The target is a 3-keto-disaccharide hydrolase domain-containing protein, with the sequence MIAAALTVWTTILMSSPSALLGFDDEGFVPLFNGKDLEGWITPNLPGLFTVEDGVIVGRTDGTLKKNEFLVTRKRYGDFILKADVKLVAGNSGIQFRSERADDGAVTGPQADVAEGYWGLLYEERRRGILDRSAVERAKTLVKPDDYNQYVITAKGNHVVITLNGETVIDRRDPEFQADGVIALQVHVGPPMEVRFKNLLIKELP

The starting design is a 77-residue minibinder, with the sequence MTIDDLSPELLQFIRDKAREVKARLKANGNGSTFEDYINDVAYVLKYHVDPDNEFWEAIQEISEADLKEIVREILQE

A model of the two together, with the target as the first chain:
Amino acid sequence: MIAAALTVWTTILMSSPSALLGFDDEGFVPLFNGKDLEGWITPNLPGLFTVEDGVIVGRTDGTLKKNEFLVTRKRYGDFILKADVKLVAGNSGIQFRSERADDGAVTGPQADVAEGYWGLLYEERRRGILDRSAVERAKTLVKPDDYNQYVITAKGNHVVITLNGETVIDRRDPEFQADGVIALQVHVGPPMEVRFKNLLIKELP
Amino acid sequence: MTIDDLSPELLQFIRDKAREVKARLKANGNGSTFEDYINDVAYVLKYHVDPDNEFWEAIQEISEADLKEIVREILQE
Repeated sequence: MIAAALTVWTTILMSSPSALLGFDDEGFVPLFNGKDLEGWITPNLPGLFTVEDGVIVGRTDGTLKKNEFLVTRKRYGDFILKADVKLVAGNSGIQFRSERADDGAVTGPQADVAEGYWGLLYEERRRGILDRSAVERAKTLVKPDDYNQYVITAKGNHVVITLNGETVIDRRDPEFQADGVIALQVHVGPPMEVRFKNLLIKELP
Repeated sequence: MTIDDLSPELLQFIRDKAREVKARLKANGNGSTFEDYINDVAYVLKYHVDPDNEFWEAIQEISEADLKEIVREILQE
């Protein structure tokens, strides 16, 4: 009996795992299992990150005392990362090539997720603003009230980031570390909410 | 709030951060405008100062508009 209608899609589709991801995602695997946060290091404070209908939801009520992060257990060297991100309120970011300290702080480059500052490359807890050149143009690229796609390509010391298909960062920087964790941020301060879905990663040889 | 309302120590902290951010933007060579410096310094002060920093709470109580005007005065020094 057939679940094979799925298998017929998947005969085309299940003999190719990328077809289960539903895009032109050859070699990409899910970074997030769609159900829970297994495989991630979560903040010590409970409830900052939850999973709702296949979406990672970062939410704070205004009482948070420092930035907190949802962090991959695995380290990534060279990769392409795709992420659909919706900023409901506040300030967030996607960190990569980063280091998590025992207290949960994460140091490293961040693709900012903030009103007026999408497209900013910021090096959290280190060098600060690395590249703001696309910030004004990114205001026309961002769909306010909707998911926006970041694609982050890190290869050696070369980082390229696109926002909704448009390049916002193209930087060669010998100070980027060669590998590190990927992290999703909730921000200290006023109540905030950010949503992440379709997190796909392809490690590069 | 205005620049004259700040303690000398807080003013110096903001001045140092403004110079740091401006120096980084100049080093990147991307043609930042004067308004870009003001906006970016204010953004860094609001969102990227460590909450354990002794000045963090004071900065959070400054409105974004006032903070931009304080930074504008500093960058014109």

The site consists mostly of target loops. The binder's first helix lies against target residues Arg127, Ile129, Leu130 and Arg132. Its second helix runs from the target's Arg132 and Glu136, past Tyr117, Asp112 and Tyr122, to Asn91 and His187, while the following loop and third helix meet target Val188. All structures and binding outcomes described here are computed, not measured. Each variant is built on and compared with the baseline, the best design up to that point.

The first variant carries Tyr43Val in the second helix, where the tyrosine hydrogen-bonds to target Asn91 and Asp112 and rests against Ala114, Tyr117 and Leu120. It is a far poorer predicted binder and cannot be placed on the target with confidence. Valine is probably too short to fill the ring's space, and it has no polar group.

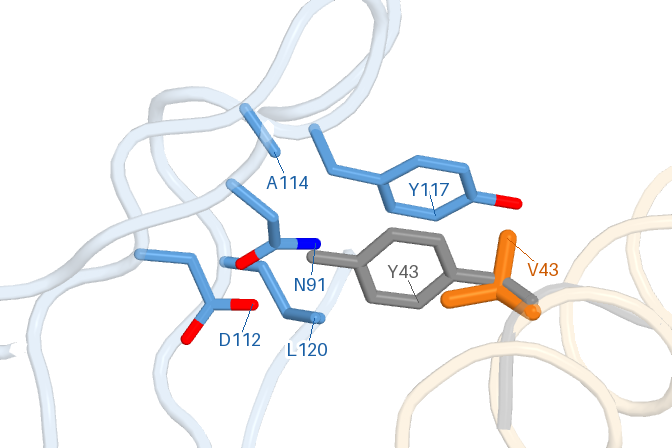
Tyr43Val is laid onto the earlier design's pose, with the old side chain in gray, the new one in orange and target Asn91, Asp112, Ala114, Tyr117 and Leu120 in blue. In every panel, a dashed line is a polar contact in that particular model; the discussion ignores those that don't recur across predictions.

One turn along, Tyr47Phe alters a residue that lies against target Asn91 and His187 and hydrogen-bonds to the latter through its backbone. The change is predicted to boost binding and enters the baseline. Phenylalanine keeps the same contacts, suggesting that the hydroxyl is dispensable, although the contacts do not explain the gain.

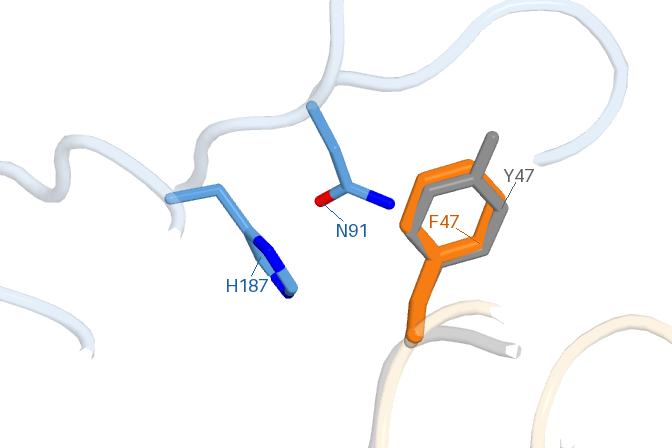
Tyr47Phe is shown with target Asn91 and His187.

Tyr43Met replaces the ring that bridges the target's polar Asn91 and Asp112 and its hydrophobic patch around Leu120. Predicted binding diminishes sharply, and no reliable placement emerges. Methionine is longer and more flexible than valine, so hydrophobic reach alone seems no substitute for tyrosine.

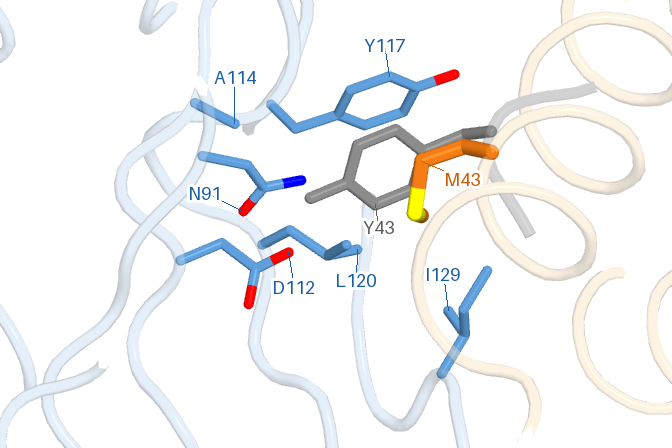
Tyr43Met is shown among target Asn91, Asp112, Ala114, Tyr117, Leu120 and Ile129.

In the loop after the second helix, Pro51Lys removes a proline that touches target Lys65, Lys66 and Val188. The result is a much poorer predicted binder. Lysine touches the same three residues, while several contacts shift elsewhere. A positive charge beside two target lysines is a plausible cause.

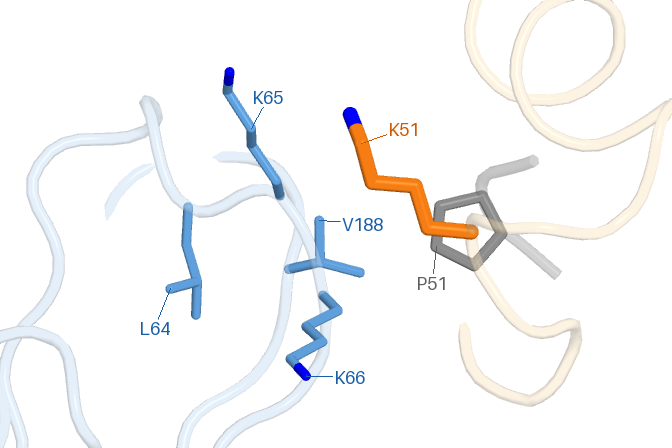
Pro51Lys appears beside target Leu64, Lys65, Lys66 and Val188.

Phe47Leu exchanges the ring lying against target Asn91 and His187 for a branched aliphatic group. This is predicted to diminish binding greatly. Leucine retains both partners, but the binder's Tyr43 loses its hydrogen bond to target Asn91 and its contact with Ala114. An aromatic ring at position 47 may therefore help to seat its neighbour.

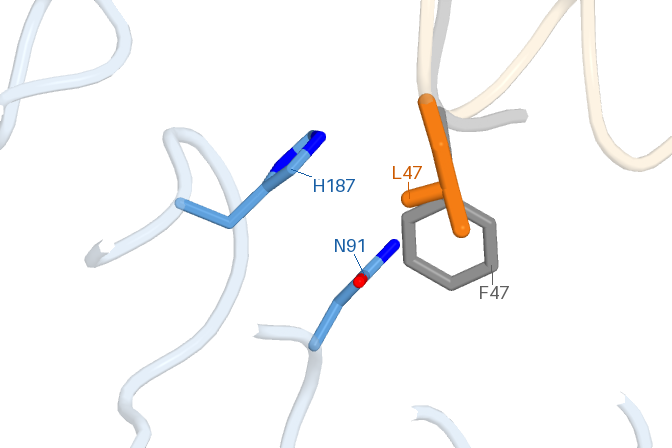
Phe47Leu is drawn with target Asn91 and His187.

Earlier in the second helix, Asp36Gln replaces an aspartate that forms a salt bridge with target Arg132 and lies near the like charge of Glu136. The variant is a far better predicted binder and becomes the baseline. Glutamine gives up the salt bridge but rests against both residues, and the binder's Asn30 gains a hydrogen bond to the backbone of target Arg132. A longer, neutral side chain probably suits this mixed-charge surface better than a short acid.

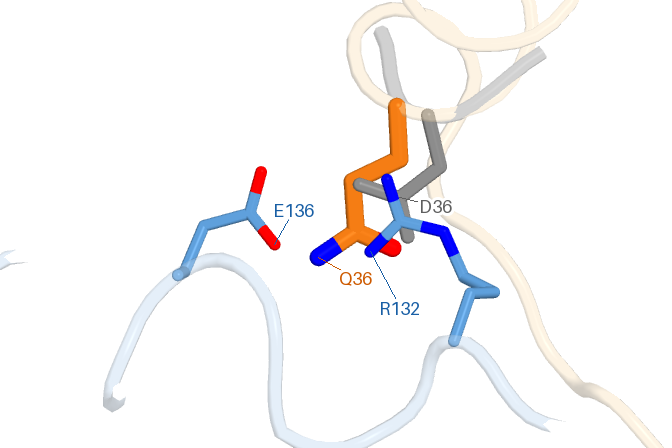
Asp36Gln is shown with target Arg132 and Glu136.

Arg24Gln lies in the first helix, where the arginine leans on target Arg127 and hydrogen-bonds to the backbones of Arg126 and Arg127. The change is predicted to boost binding and is carried forward. Glutamine only grazes target Arg127, Gly128 and Ile129, so the benefit may come from withdrawing a positive charge from an arginine-rich loop.

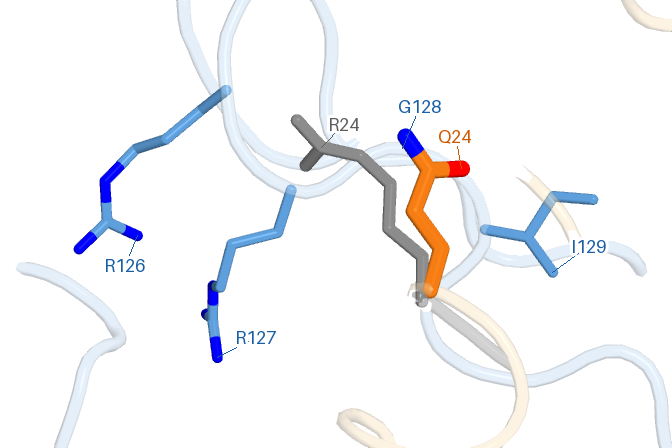
Arg24Gln appears alongside target Arg126, Arg127, Gly128 and Ile129.

Asp40Thr alters a second-helix residue that hydrogen-bonds to target Tyr117 through both backbone and side chain, touches Ile129 and forms a salt bridge with Arg132. A far poorer predicted binder results. Threonine touches and hydrogen-bonds to Arg132, but the salt bridge and the links to Tyr117 and Ile129 disappear. The carboxylate appears to tie two target loops to the binder in a way that a single hydroxyl cannot.

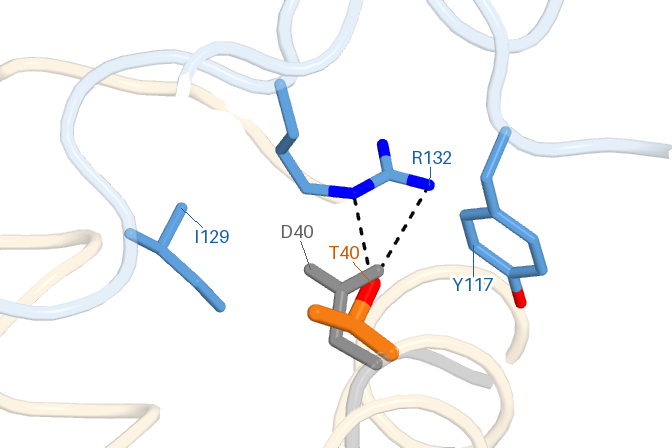
Asp40Thr is drawn with target Tyr117, Ile129 and Arg132.

Pro51Ser replaces the loop proline, which in the current baseline rests on target Val188. Predicted binding is essentially unchanged, and the baseline keeps proline. Serine preserves that contact and adds a hydrogen bond to the backbone of target Lys65. This tolerance suggests that the earlier lysine suffers from its charge or size more than from the loss of proline's rigidity.

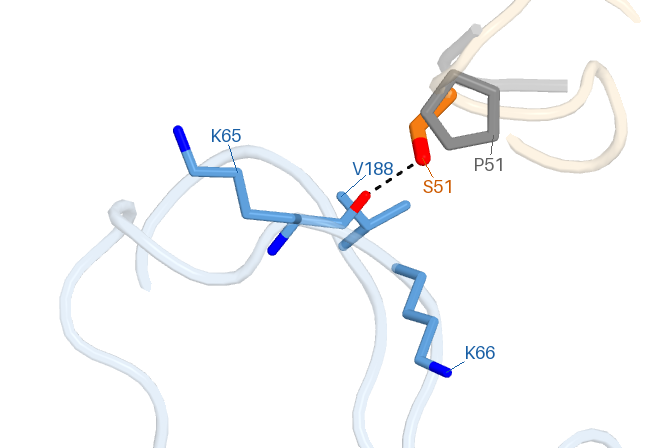
Pro51Ser is shown near target Lys65, Lys66 and Val188.

In the first helix, Asn28Val removes an amide that hydrogen-bonds to the target backbone at Arg127 and Ile129. The asparagine also touches target Leu130 and bonds to Arg171 through its own backbone. The change is predicted to diminish binding severely. Valine keeps only the Leu130 contact, probably because a hydrocarbon side chain cannot pair with the loop's exposed peptide groups.

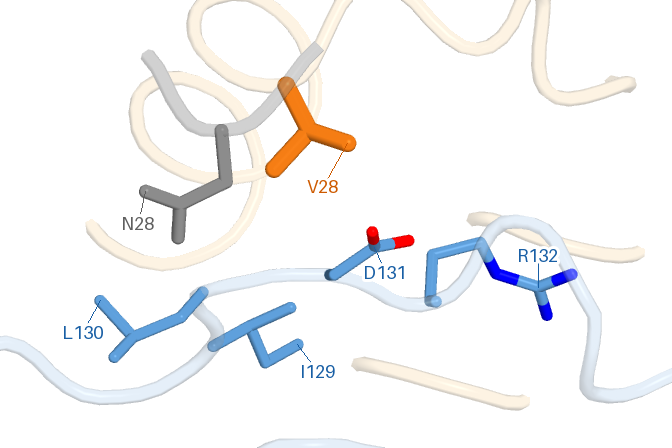
Asn28Val is shown with the old binder laid onto the new pose, beside target Ile129, Leu130, Asp131 and Arg132.

The next variant combines Asn28Val with Tyr43Phe, removing both the amide that meets the target backbone and the hydroxyl that meets target Asn91 and Asp112. It is a much poorer predicted binder. Val28 again touches only target Leu130, while Phe43 stays against Ala114, Tyr117 and Leu120 without the hydrogen bonds. Since Asn28Val alone causes a large loss, the cost of removing the hydroxyl remains unknown.

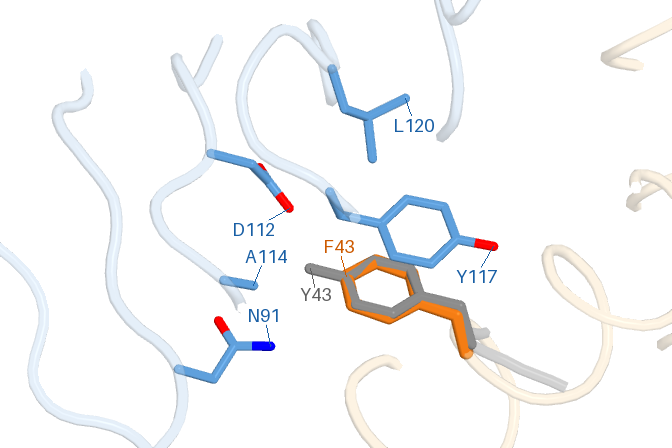
Tyr43Phe is drawn among target Asn91, Asp112, Ala114, Tyr117 and Leu120.

Ser32Tyr enlarges a residue in the loop between the first two helices, where serine makes only glancing contact with target Arg132. The variant is neither a better nor a poorer predicted binder, and it is not retained. Tyrosine scarcely reaches Arg132 either, so its extra bulk probably lies outside the interface.

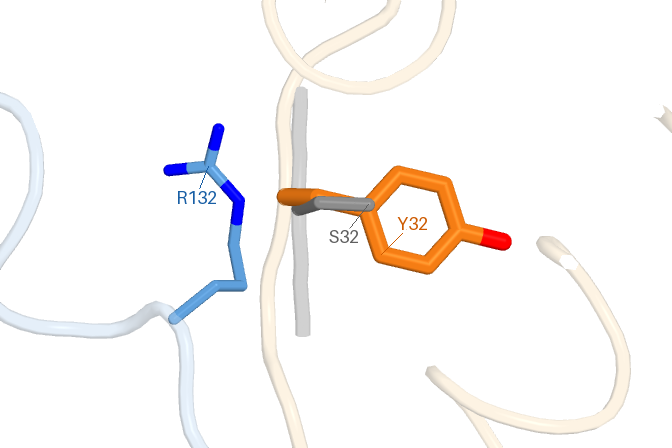
Ser32Tyr appears with target Arg132.

Phe47Tyr and His48Lys are made together in the second helix, where the phenylalanine contacts target Asn91 and His187 and the histidine rests on Tyr122. The pair is predicted to boost binding, and both changes enter the baseline. Tyr47 keeps the contacts of phenylalanine, while Lys48 remains against target Tyr122 and adds salt bridges to Asp112 and Glu124. These charge pairs offer a plausible explanation, but no variant tests His48Lys alone.

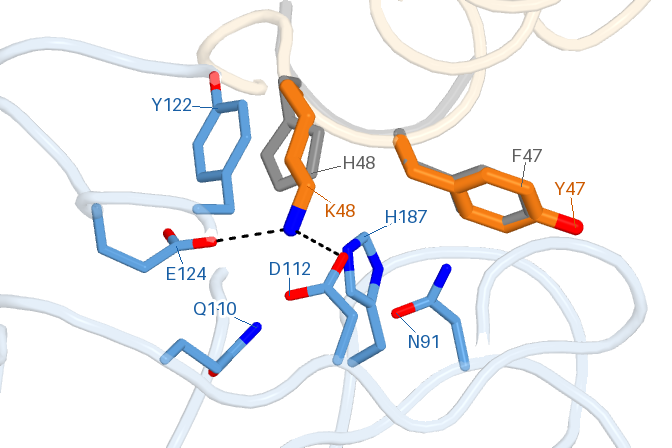
His48Lys and Phe47Tyr are shown with target Asn91, Gln110, Asp112, Tyr122, Glu124 and His187.

Another variant pairs Asn30Gln with Gln36Glu. The binder's loop residue Asn30 hydrogen-bonds to the target backbone at Leu130 and Arg132 and touches Asp131 and Arg132. Its Gln36 lies against target Arg132 and Glu136, hydrogen-bonding to the latter. Predicted binding stays about level, and the baseline stands. Gln30 bonds to the target backbone at Arg132 and Ser133, while Glu36 restores both the salt bridge to Arg132 and the like charge near Glu136. Charge alone may thus not explain the disadvantage of aspartate at position 36: the longer glutamate may ease the repulsion, or Gln30 may offset it.

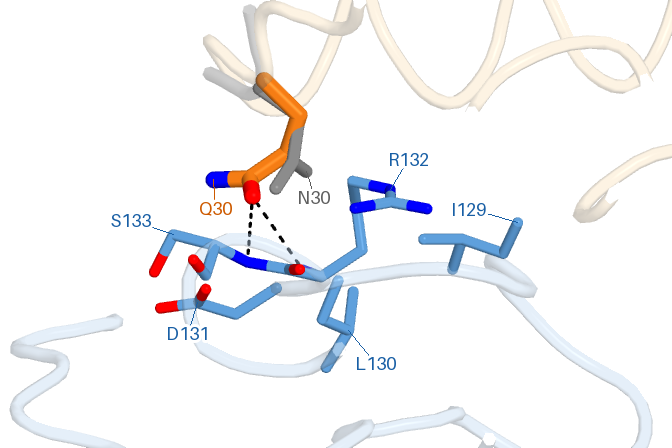
Asn30Gln is drawn along target Ile129, Leu130, Asp131, Arg132 and Ser133.

Ser32Glu and Asn39Leu replace, respectively, the serine that brushes target Arg132 and a second-helix asparagine whose backbone hydrogen-bonds to target Tyr117. Together they make a far poorer predicted binder. Glu32 remains peripheral, and Leu39 loses the hydrogen bond and only skims target Tyr117 and Glu136. The binder's Asn30 and Gln36 also lose contacts. The tolerance of tyrosine at position 32 casts suspicion on the leucine, though the two effects cannot be separated.

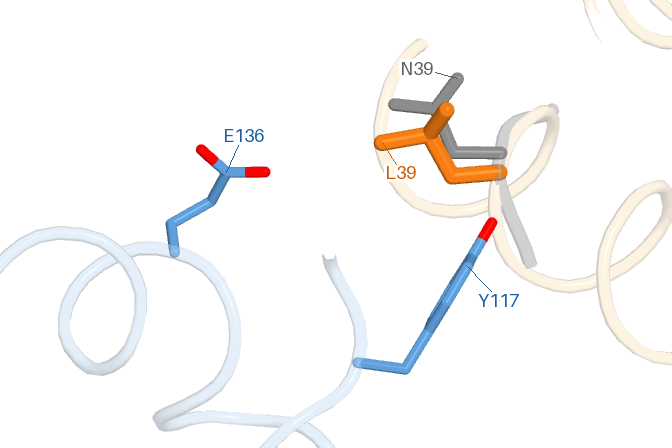
Asn39Leu is shown beside target Tyr117 and Glu136.

Lys48Arg preserves the charge of a residue that pairs with target Asp112 and Glu124 and lies against Tyr122. It is predicted to diminish binding, so lysine stays. Arginine keeps these contacts and even adds a hydrogen bond to target Gln110, but contacts rearrange around the binder's Leu25 and Asn30. The local interactions do not account for the loss; the bulkier guanidinium group may shift how the binder sits.

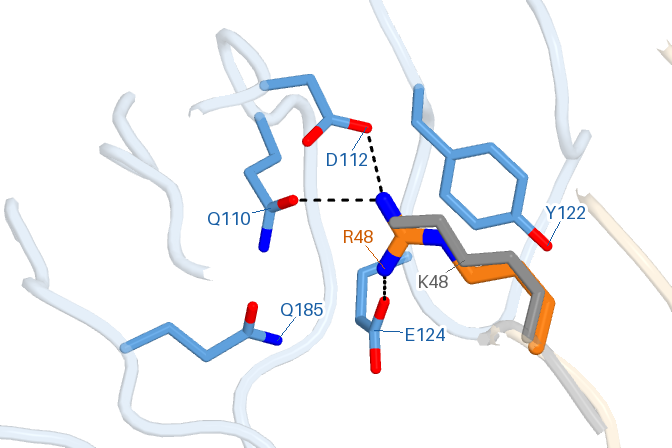
Lys48Arg appears among target Gln110, Asp112, Tyr122, Glu124 and Gln185.

The best design overall carries Arg24Gln, Asp36Gln and His48Lys, with position 47 returned to its original tyrosine. It is a far better predicted binder than the starting design, and its interface is modelled with confidence. Its sequence is MTIDDLSPELLQFIRDKAREVKAQLKANGNGSTFEQYINDVAYVLKYKVDPDNEFWEAIQEISEADLKEIVREILQE

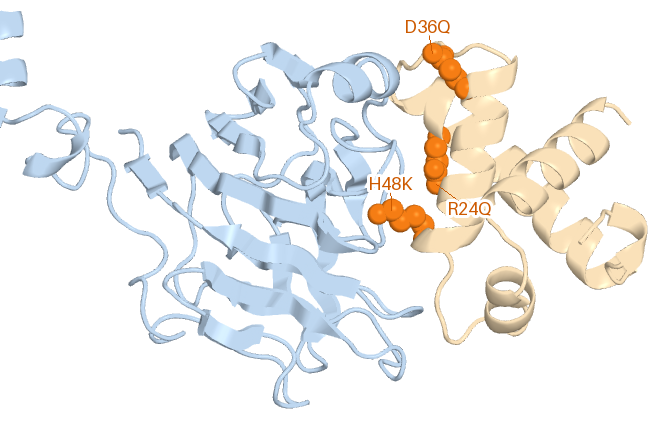
The whole final complex is shown with the target in pale blue, the binder in pale orange and the side chains that differ from the start as orange spheres.

The predictions favor a binder whose second helix carries the centre of the interface. This means aspartate at position 40 to link target Tyr117 and Arg132, tyrosine at 43 to span Asn91, Asp112 and the adjoining hydrophobic patch, and an aromatic ring at 47 against Asn91 and His187. At position 48, lysine meets the target's Asp112 and Glu124 and is preferred to arginine. At 36, glutamine is much preferred to aspartate, while glutamate is tolerated at least in company with Gln30.

Along the target's arginine-rich loop, the predictions favor neutral amides, with glutamine at binder position 24 and asparagine at 28 both bonding to the target backbone in the best design. Asn39 is prudently kept, whereas position 32 accepts tyrosine and position 51 accepts serine. The choices to avoid are aliphatic replacements at 28, 43 and 47, loss of the carboxylate at 40, and positive charges at 24 or 51, where the target already presents its own.